User: The target is a bacterial GYD domain-containing protein, and the starting design is a 63-residue minibinder.

Target: MAKYLFQSTYTTEGVRGLLDEGGSGRVTQTENLITRLGGRLESFYFAFGGADVYLIVDLPDNATAAAIALVATASGAVRTKTVVLLTPEEIDRAAQQKVSFRPPGAQ

Starting design: SDAEEYEREFGFSAKFAKRVMEVTRIFYETLGFDLSDEEVVEKARAALQIAAENRAAYEELAQ

The two are predicted to dock like this:
Amino acid sequence: MAKYLFQSTYTTEGVRGLLDEGGSGRVTQTENLITRLGGRLESFYFAFGGADVYLIVDLPDNATAAAIALVATASGAVRTKTVVLLTPEEIDRAAQQKVSFRPPGAQ
Amino acid sequence: SDAEEYEREFGFSAKFAKRVMEVTRIFYETLGFDLSDEEVVEKARAALQIAAENRAAYEELAQ
Repeated sequence: MAKYLFQSTYTTEGVRGLLDEGGSGRVTQTENLITRLGGRLESFYFAFGGADVYLIVDLPDNATAAAIALVATASGAVRTKTVVLLTPEEIDRAAQQKVSFRPPGAQ
Repeated sequence: SDAEEYEREFGFSAKFAKRVMEVTRIFYETLGFDLSDEEVVEKARAALQIAAENRAAYEELAQ
């Protein structure tokens, strides 16, 4: 399980769909999609001044995240950017692994 | 299979192509559409073509 940030901007067609469903309806559909794909929706916010939607999800792998982004883009409803997120704990573990592999006196 | 044909056409693994088809079906089902197998294949093809166009451009620049 890994964490992803999706930054989505609606096309004209996508905005029409959003107006029909409402904000709460869009969140419910998104949560259903993510859950059916083996993930968890952590947060979902509509925004002004950048992308139109920022959502954070847990997904099984990069292939699932890529497939979601591609299918959503191909639908014509959104343009999306996918960012792989790392927790502070994941960074701590990465730093510790480098130290563990290079102990003093190691060859 | 359709995934193997996409592997030959677009150069992505059959495993990834199958995942895109699975995501396609679920994506549209959550929007209220019950796609036939043929409709899933067609929509997944559009998604894979977007990926292939980006890959080809990236690979060309790397050469």

How does the design sit on the target?

Expert: Its second and third helices cover a largely hydrophobic, helical surface. From helix 2, binder Phe16, Val23, Ile26 and Phe27 meet a patch that includes target Leu33, Leu37, Ala67, Leu70 and Val71. From helix 3, binder Ala47, Ile50 and Ala51 gather around target Leu70. Every structure here is a model, and every binding outcome is a prediction drawn from the modeled interface, not a measurement.

User: The first trial makes Val20Phe, Ile26Asp and Ala46Val. What happens?

Expert: Val20 rests on target Ala67, Ile26 lies against target Leu33, Arg36 and Leu37, and Ala46 grazes target Ala74. The variant is predicted to bind far worse, and the start remains the working design. No reliable pose emerges, though crowding at position 20 and a charge beside the target's leucines are plausible causes.

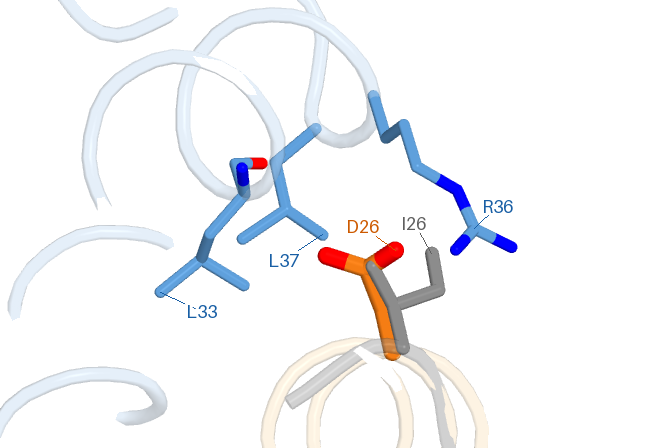
Ile26Asp overlaid on the earlier pose, with the old side chain gray, the new one orange, and target Leu33, Arg36 and Leu37 blue. Here and below, any dashes link polar atoms that lie close in one sampled model; some don't hold up in repeat predictions, and the text doesn't count them.

User: What about Ile26Asp with Ala47Thr?

Expert: Ile26 has those same partners, and Ala47 touches target Leu70 and Val71. The predicted effect is strongly negative. Asp26 forms a salt bridge with target Arg36 but leaves both leucines, while Thr47 adds target Ala74. Binder Phe27 and Ile50 also lose contacts, so the new charge pair probably cannot repay the lost hydrophobic packing.

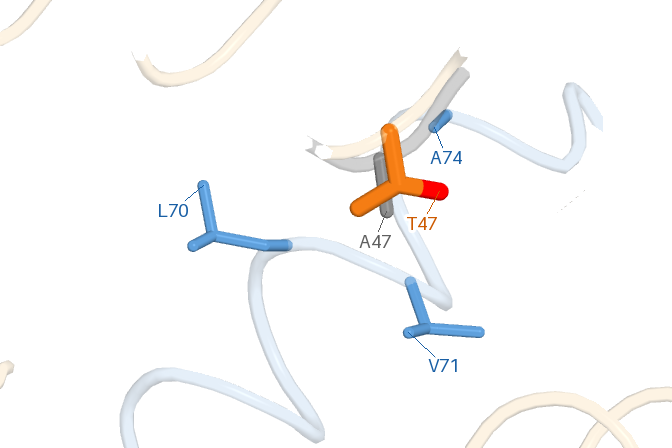
Ala47Thr beside target Leu70, Val71 and Ala74.

User: And Arg19Tyr with Ala46Tyr?

Expert: Arg19, on helix 2, hydrogen-bonds to target Thr64 and the backbone of target Leu37; Ala46, on helix 3, skims target Ala74. The pair is predicted to bind more weakly. Tyr19 keeps the Thr64 bond and lies against target Ala63 and Ala67, while Tyr46 settles on Ala74. Losing the backbone bond, the positive charge or binder Ala47's contact with target Val71 may outweigh those gains.

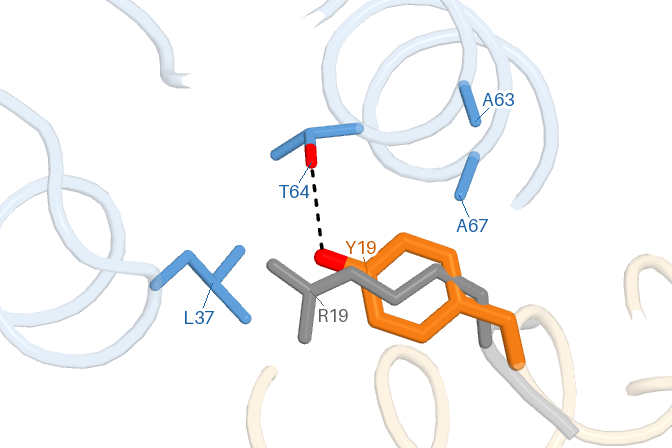
Arg19Tyr with target Leu37, Ala63, Thr64 and Ala67.

User: How does Ile26Asp fare alongside Tyr28Met?

Expert: Ile26 covers target Leu33, Arg36 and Leu37, whereas Tyr28 only brushes target Val71 and Ser75. This trial is predicted to destabilize the complex greatly, and the binder cannot be placed with confidence. Asp26 is a recurring suspect, although it never appears alone.

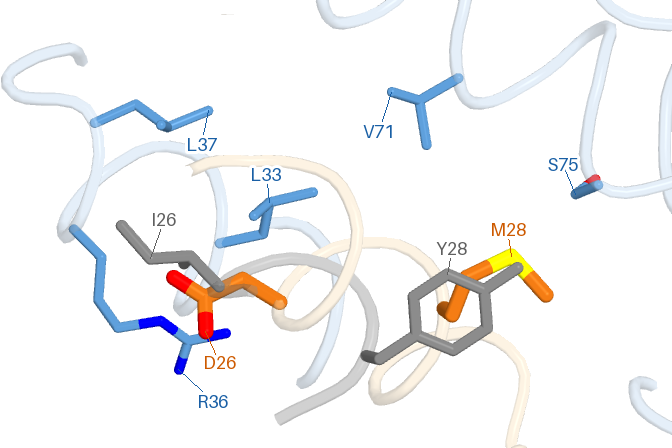
Ile26Asp and Tyr28Met with target Leu33, Arg36, Leu37, Val71 and Ser75.

User: What do Thr24Trp, Glu29Val and Ala47Tyr do?

Expert: Thr24 just reaches target Val71, Glu29 forms a salt bridge with target Arg36, and Ala47 nestles against target Leu70 and Val71. Predicted binding is much weaker, with no dependable pose. Valine cannot keep the salt bridge, and two large rings may not fit where small side chains face Val71.

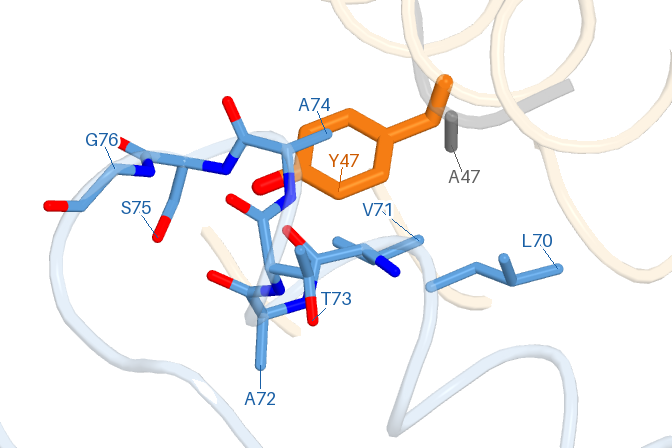
Ala47Tyr overlaid on the earlier pose, with target Leu70 through Gly76.

User: What about Arg19Lys with Ile50Tyr?

Expert: Arg19 bonds to target Thr64 and the Leu37 backbone, and Ile50 contacts target Leu70, Thr73 and Ala74. This variant is predicted to bind better and becomes the working design. Lys19 rests against Thr64, Tyr50 keeps Leu70 and Thr73, and binder Phe16 and Glu22 pick up target Ala67 and Leu37, respectively. The ring may cover Leu70 more fully, but neither substitution can be credited alone.

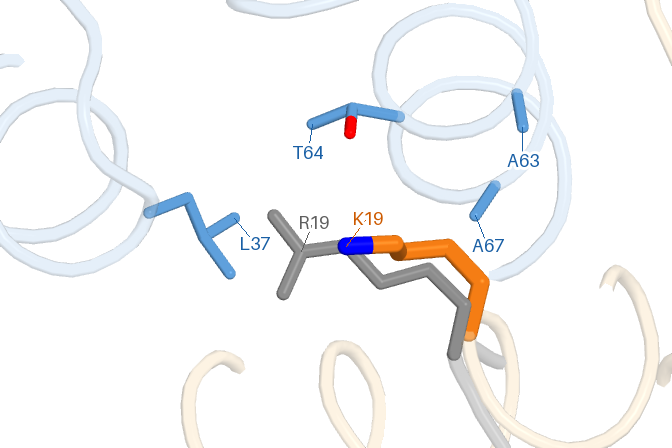
Arg19Lys near target Leu37, Ala63, Thr64 and Ala67.

User: What follows from Ile26Glu and Leu48Phe?

Expert: Ile26 still spans target Leu33, Arg36 and Leu37, and Leu48, on helix 3, grazes target Leu70. The pair is predicted to bind far worse than the working design. Glu26 pairs with Arg36 and keeps Leu37 but loses Leu33, while Phe48 finds no lasting partner. As with aspartate, an acid seems a poor replacement for a hydrophobic side chain here.

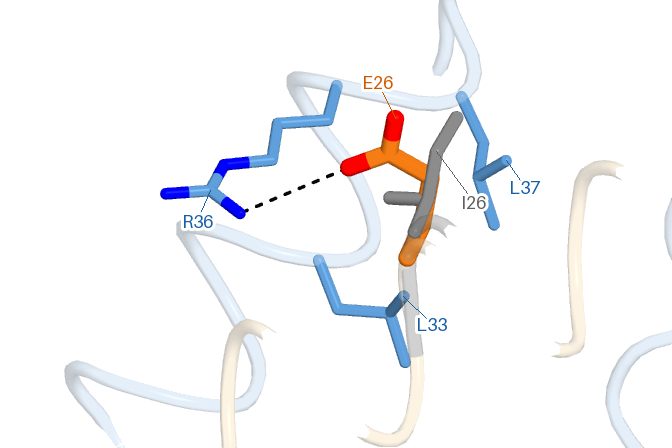
Ile26Glu against target Leu33, Arg36 and Leu37.

User: And Lys19Asp with Leu31Gln?

Expert: Lys19 leans on target Thr64, and Leu31, further along helix 2, lightly touches target Glu21 and Gln29. The predicted effect is negative. Asp19 only skims target Ala63 and Ala67, as Gln31 does target Arg26 and Gln29. Aspartate may be too short to reach Thr64, and its charge may be unwelcome near target Asp61.

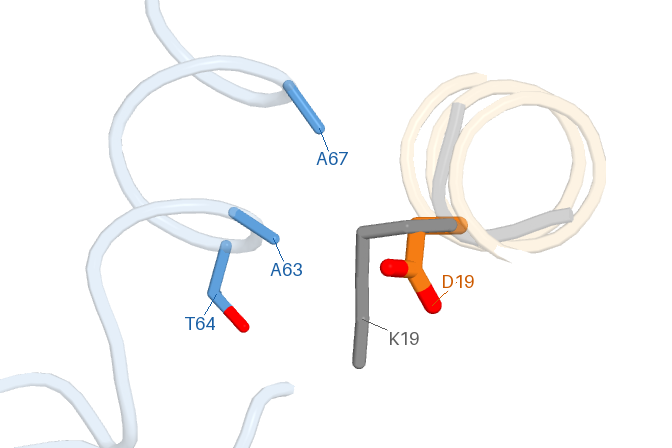
Lys19Asp with target Ala63, Thr64 and Ala67.

User: How do Glu22Lys and Glu60Pro fare?

Expert: Glu22, on helix 2, touches target Leu37, while Glu60, on helix 4, has no regular target partner. The substitutions are predicted to stabilize the complex, and both carry forward. Neither new residue holds onto the target, but binder Lys19 gains a salt bridge to target Asp61 and a hydrogen bond to target Thr64. The benefit may thus be indirect, and it comes despite binder Val20 losing target Ala67.

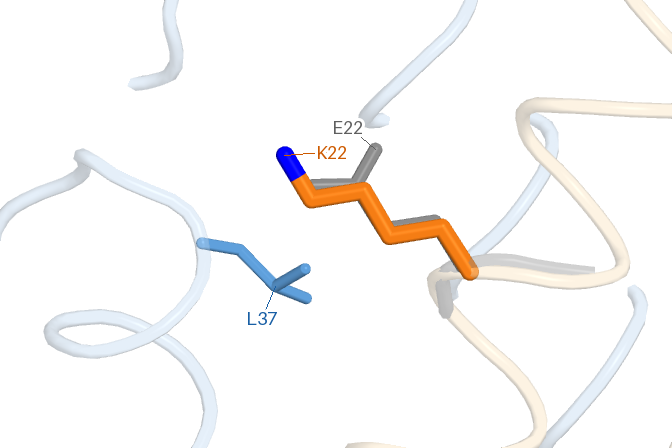
Glu22Lys beside target Leu37.

User: What happens with Ala56Pro and Leu61Phe?

Expert: Both sit in helix 4. Ala56 makes no sustained target contact; Leu61 meets target Asn62, Ala66 and Thr82 and shares a backbone hydrogen bond with target Ala63. The variant is predicted to bind much more weakly. Phe61 touches target Asn62, Ala63 and Ala66 without that bond, and binder Lys19 loses its salt bridge. Proline may distort the helix more at position 56 than at 60, near the chain's end.

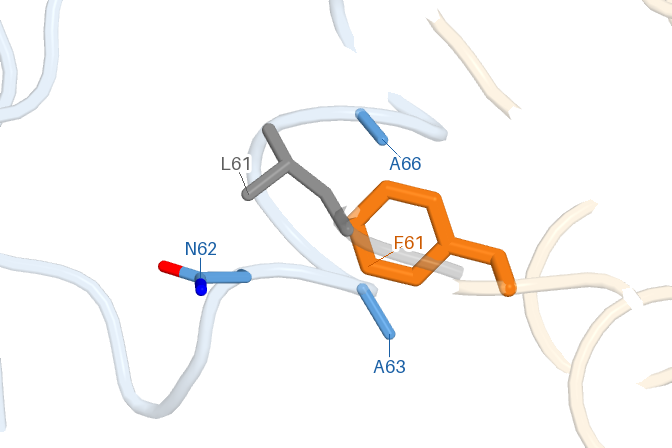
Leu61Phe with target Asn62, Ala63 and Ala66, the old binder overlaid on the new pose.

User: And Leu61Phe with Tyr6Leu and Ala57Val?

Expert: Leu61 starts with the same contacts, while Tyr6 in helix 1 and Ala57 in helix 4 lack consistent target partners. This combination is predicted to bind more tightly, and all three enter the working design. Phe61 keeps only target Asn62, but binder Val20, Ile26 and Thr30 regain target Ala67, Leu33 and Asn32, respectively. Helix 2 may seat better, though the contacts do not show why. Since Phe61 is tolerated here, Pro56 looks the likelier problem in the previous trial.

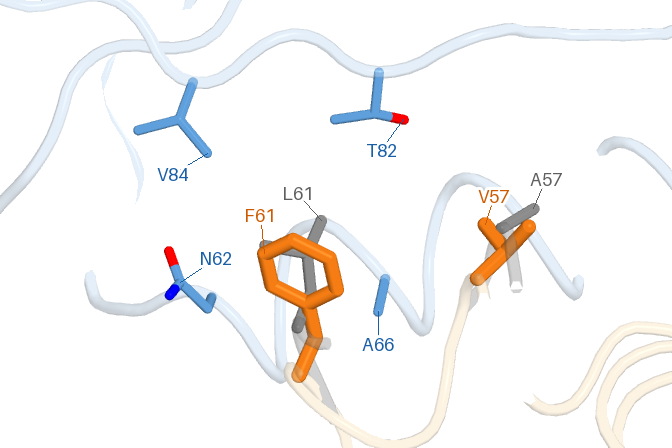
Leu61Phe and Ala57Val with target Asn62, Ala66, Thr82 and Val84.

User: What do Phe16Val, Phe27Asn and Tyr50Gln do?

Expert: Phe16 covers target Ala63, Ala66 and Leu70; Phe27 sits among target Leu33, Val71, Ala72 and Ser75; Tyr50 meets target Leu70 and Thr73. The predicted effect is strongly negative, and the pose is too uncertain to read. Replacing three rings with smaller or polar groups probably strips away much of the hydrophobic contact.

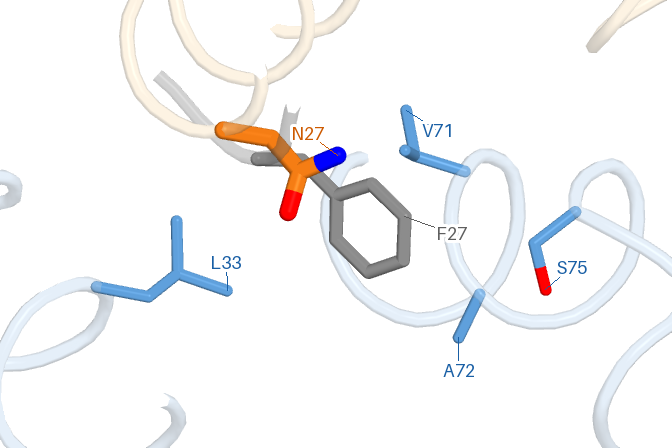
Phe27Asn among target Leu33, Val71, Ala72 and Ser75.

User: How about Thr24Lys with Tyr50Ser?

Expert: Thr24 brushes target Val71, and Tyr50 lies over target Leu70 and Thr73. The pair is predicted to bind far worse, with no trustworthy placement. Serine may leave Leu70 uncovered, while lysine may bring bulk and charge too close to Val71.

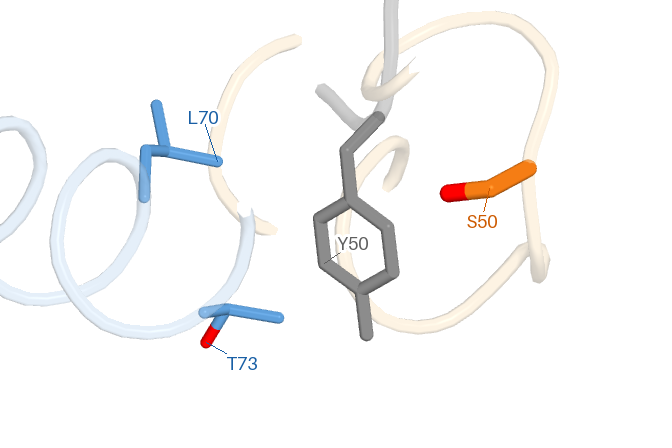
Tyr50Ser overlaid on the earlier pose, with target Leu70 and Thr73.

User: What comes of Phe27Ile, Tyr28Phe and Tyr58Ala?

Expert: Phe27 contacts target Leu33, Val71, Ala72 and Ser75, Tyr28 grazes that serine, and Tyr58 reaches target Leu70 from helix 4. Together the substitutions are predicted to destabilize the complex severely. Ile27 retains only Leu33 and Val71, Phe28 skims Val71, and Ala58 loses hold of the target. Side-chain size and shape seem to matter as well as hydrophobicity, though the losses at 27 and 58 cannot be separated.

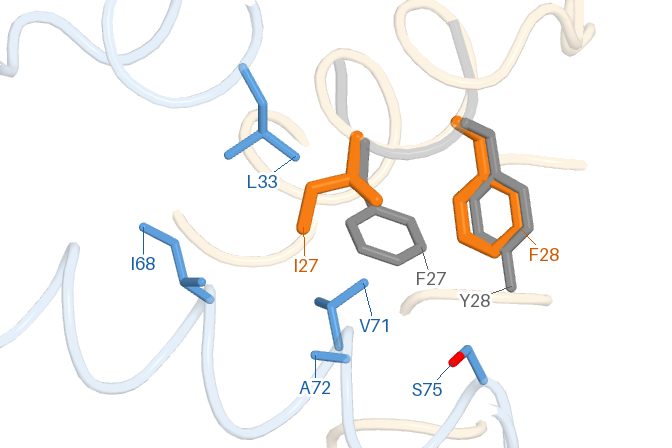
Phe27Ile and Tyr28Phe with target Leu33, Ile68, Val71, Ala72 and Ser75.

User: And Leu31Phe with Ala46Arg?

Expert: Leu31 makes glancing contact with target Glu21, Arg26 and Gln29, as Ala46 does with target Ala74. Predicted binding is essentially unchanged, so the working design stays. Phe31 rests against Arg26 and Gln29, and Arg46 remains marginal. Binder Thr30 trades target Asn32 for Gln29 and Arg36, while binder Ile26 loses target Leu33, so gains and losses may cancel.

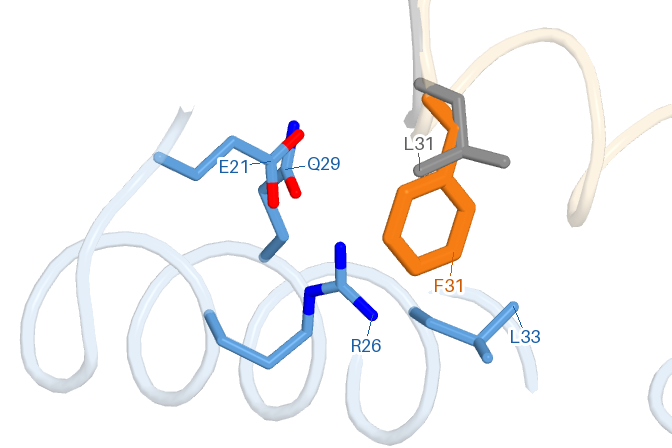
Leu31Phe near target Glu21, Arg26, Gln29 and Leu33.

User: What about Phe16Val with Ala46Ile?

Expert: Phe16 lies across target Ala63, Ala66 and Leu70, and Ala46 just reaches target Ala74. The variant is predicted to bind far more weakly. Ile46 now presses against Ala74, but Val16 makes no lasting contact, and binder Lys19 loses target Ala63. Valine is probably too short to cover the surface above those small alanines.

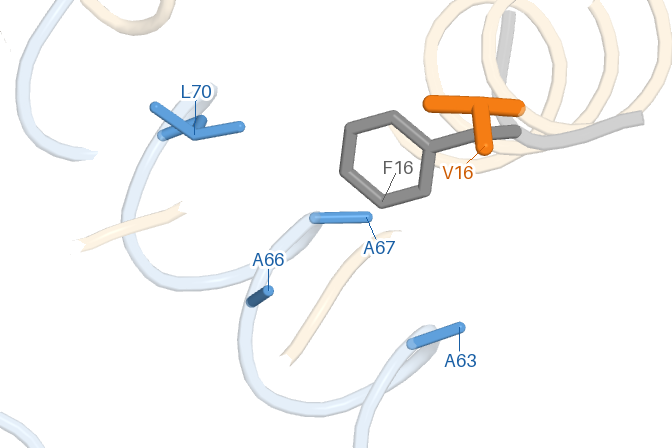
Phe16Val with target Ala63, Ala66, Ala67 and Leu70.

User: Which design is best overall?

Expert: It is the working design carrying Tyr6Leu, Arg19Lys, Glu22Lys, Ile50Tyr, Ala57Val, Glu60Pro and Leu61Phe. It is predicted to bind far better than the start, with a confidently modeled interface.

Final design: SDAEELEREFGFSAKFAKKVMKVTRIFYETLGFDLSDEEVVEKARAALQYAAENRAVYEPFAQ

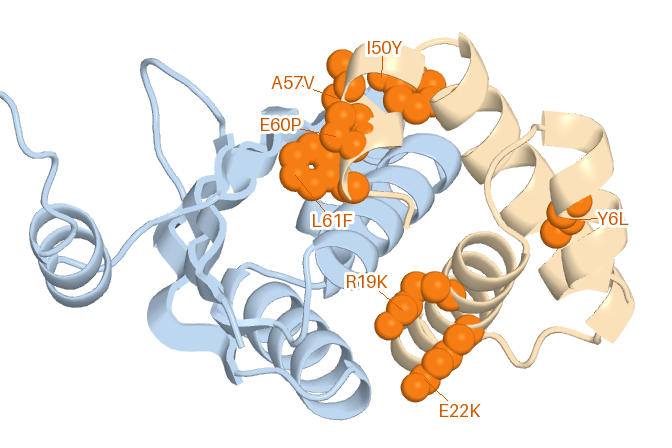
The whole final complex, with the target pale blue, the binder pale orange, and side chains that differ from the start as orange spheres.

User: What does this target want from a binder?

Expert: The predictions favor a hydrophobic face on helix 2, with aromatic Phe16 and Phe27 flanking aliphatic Val20, Val23 and Ile26. They also favor surrounding target Leu70 with the binder's small Ala47 and Ala51 and aromatic Tyr50 and Tyr58. At the edges, the preferred model pairs binder Lys19 with target Asp61 and Thr64, and binder Glu29 with target Arg36, while binder Thr30 and Phe61 add packing.

They disfavor an acid at binder position 26, even one that forms a salt bridge, and smaller replacements for the rings at 16, 27, 50 and 58. Larger residues at 20, 24 or 47, aspartate or tyrosine at 19, and proline at 56 also look risky. Because every trial combines substitutions, each preference is an inference, best supported where the pattern repeats, as at position 26.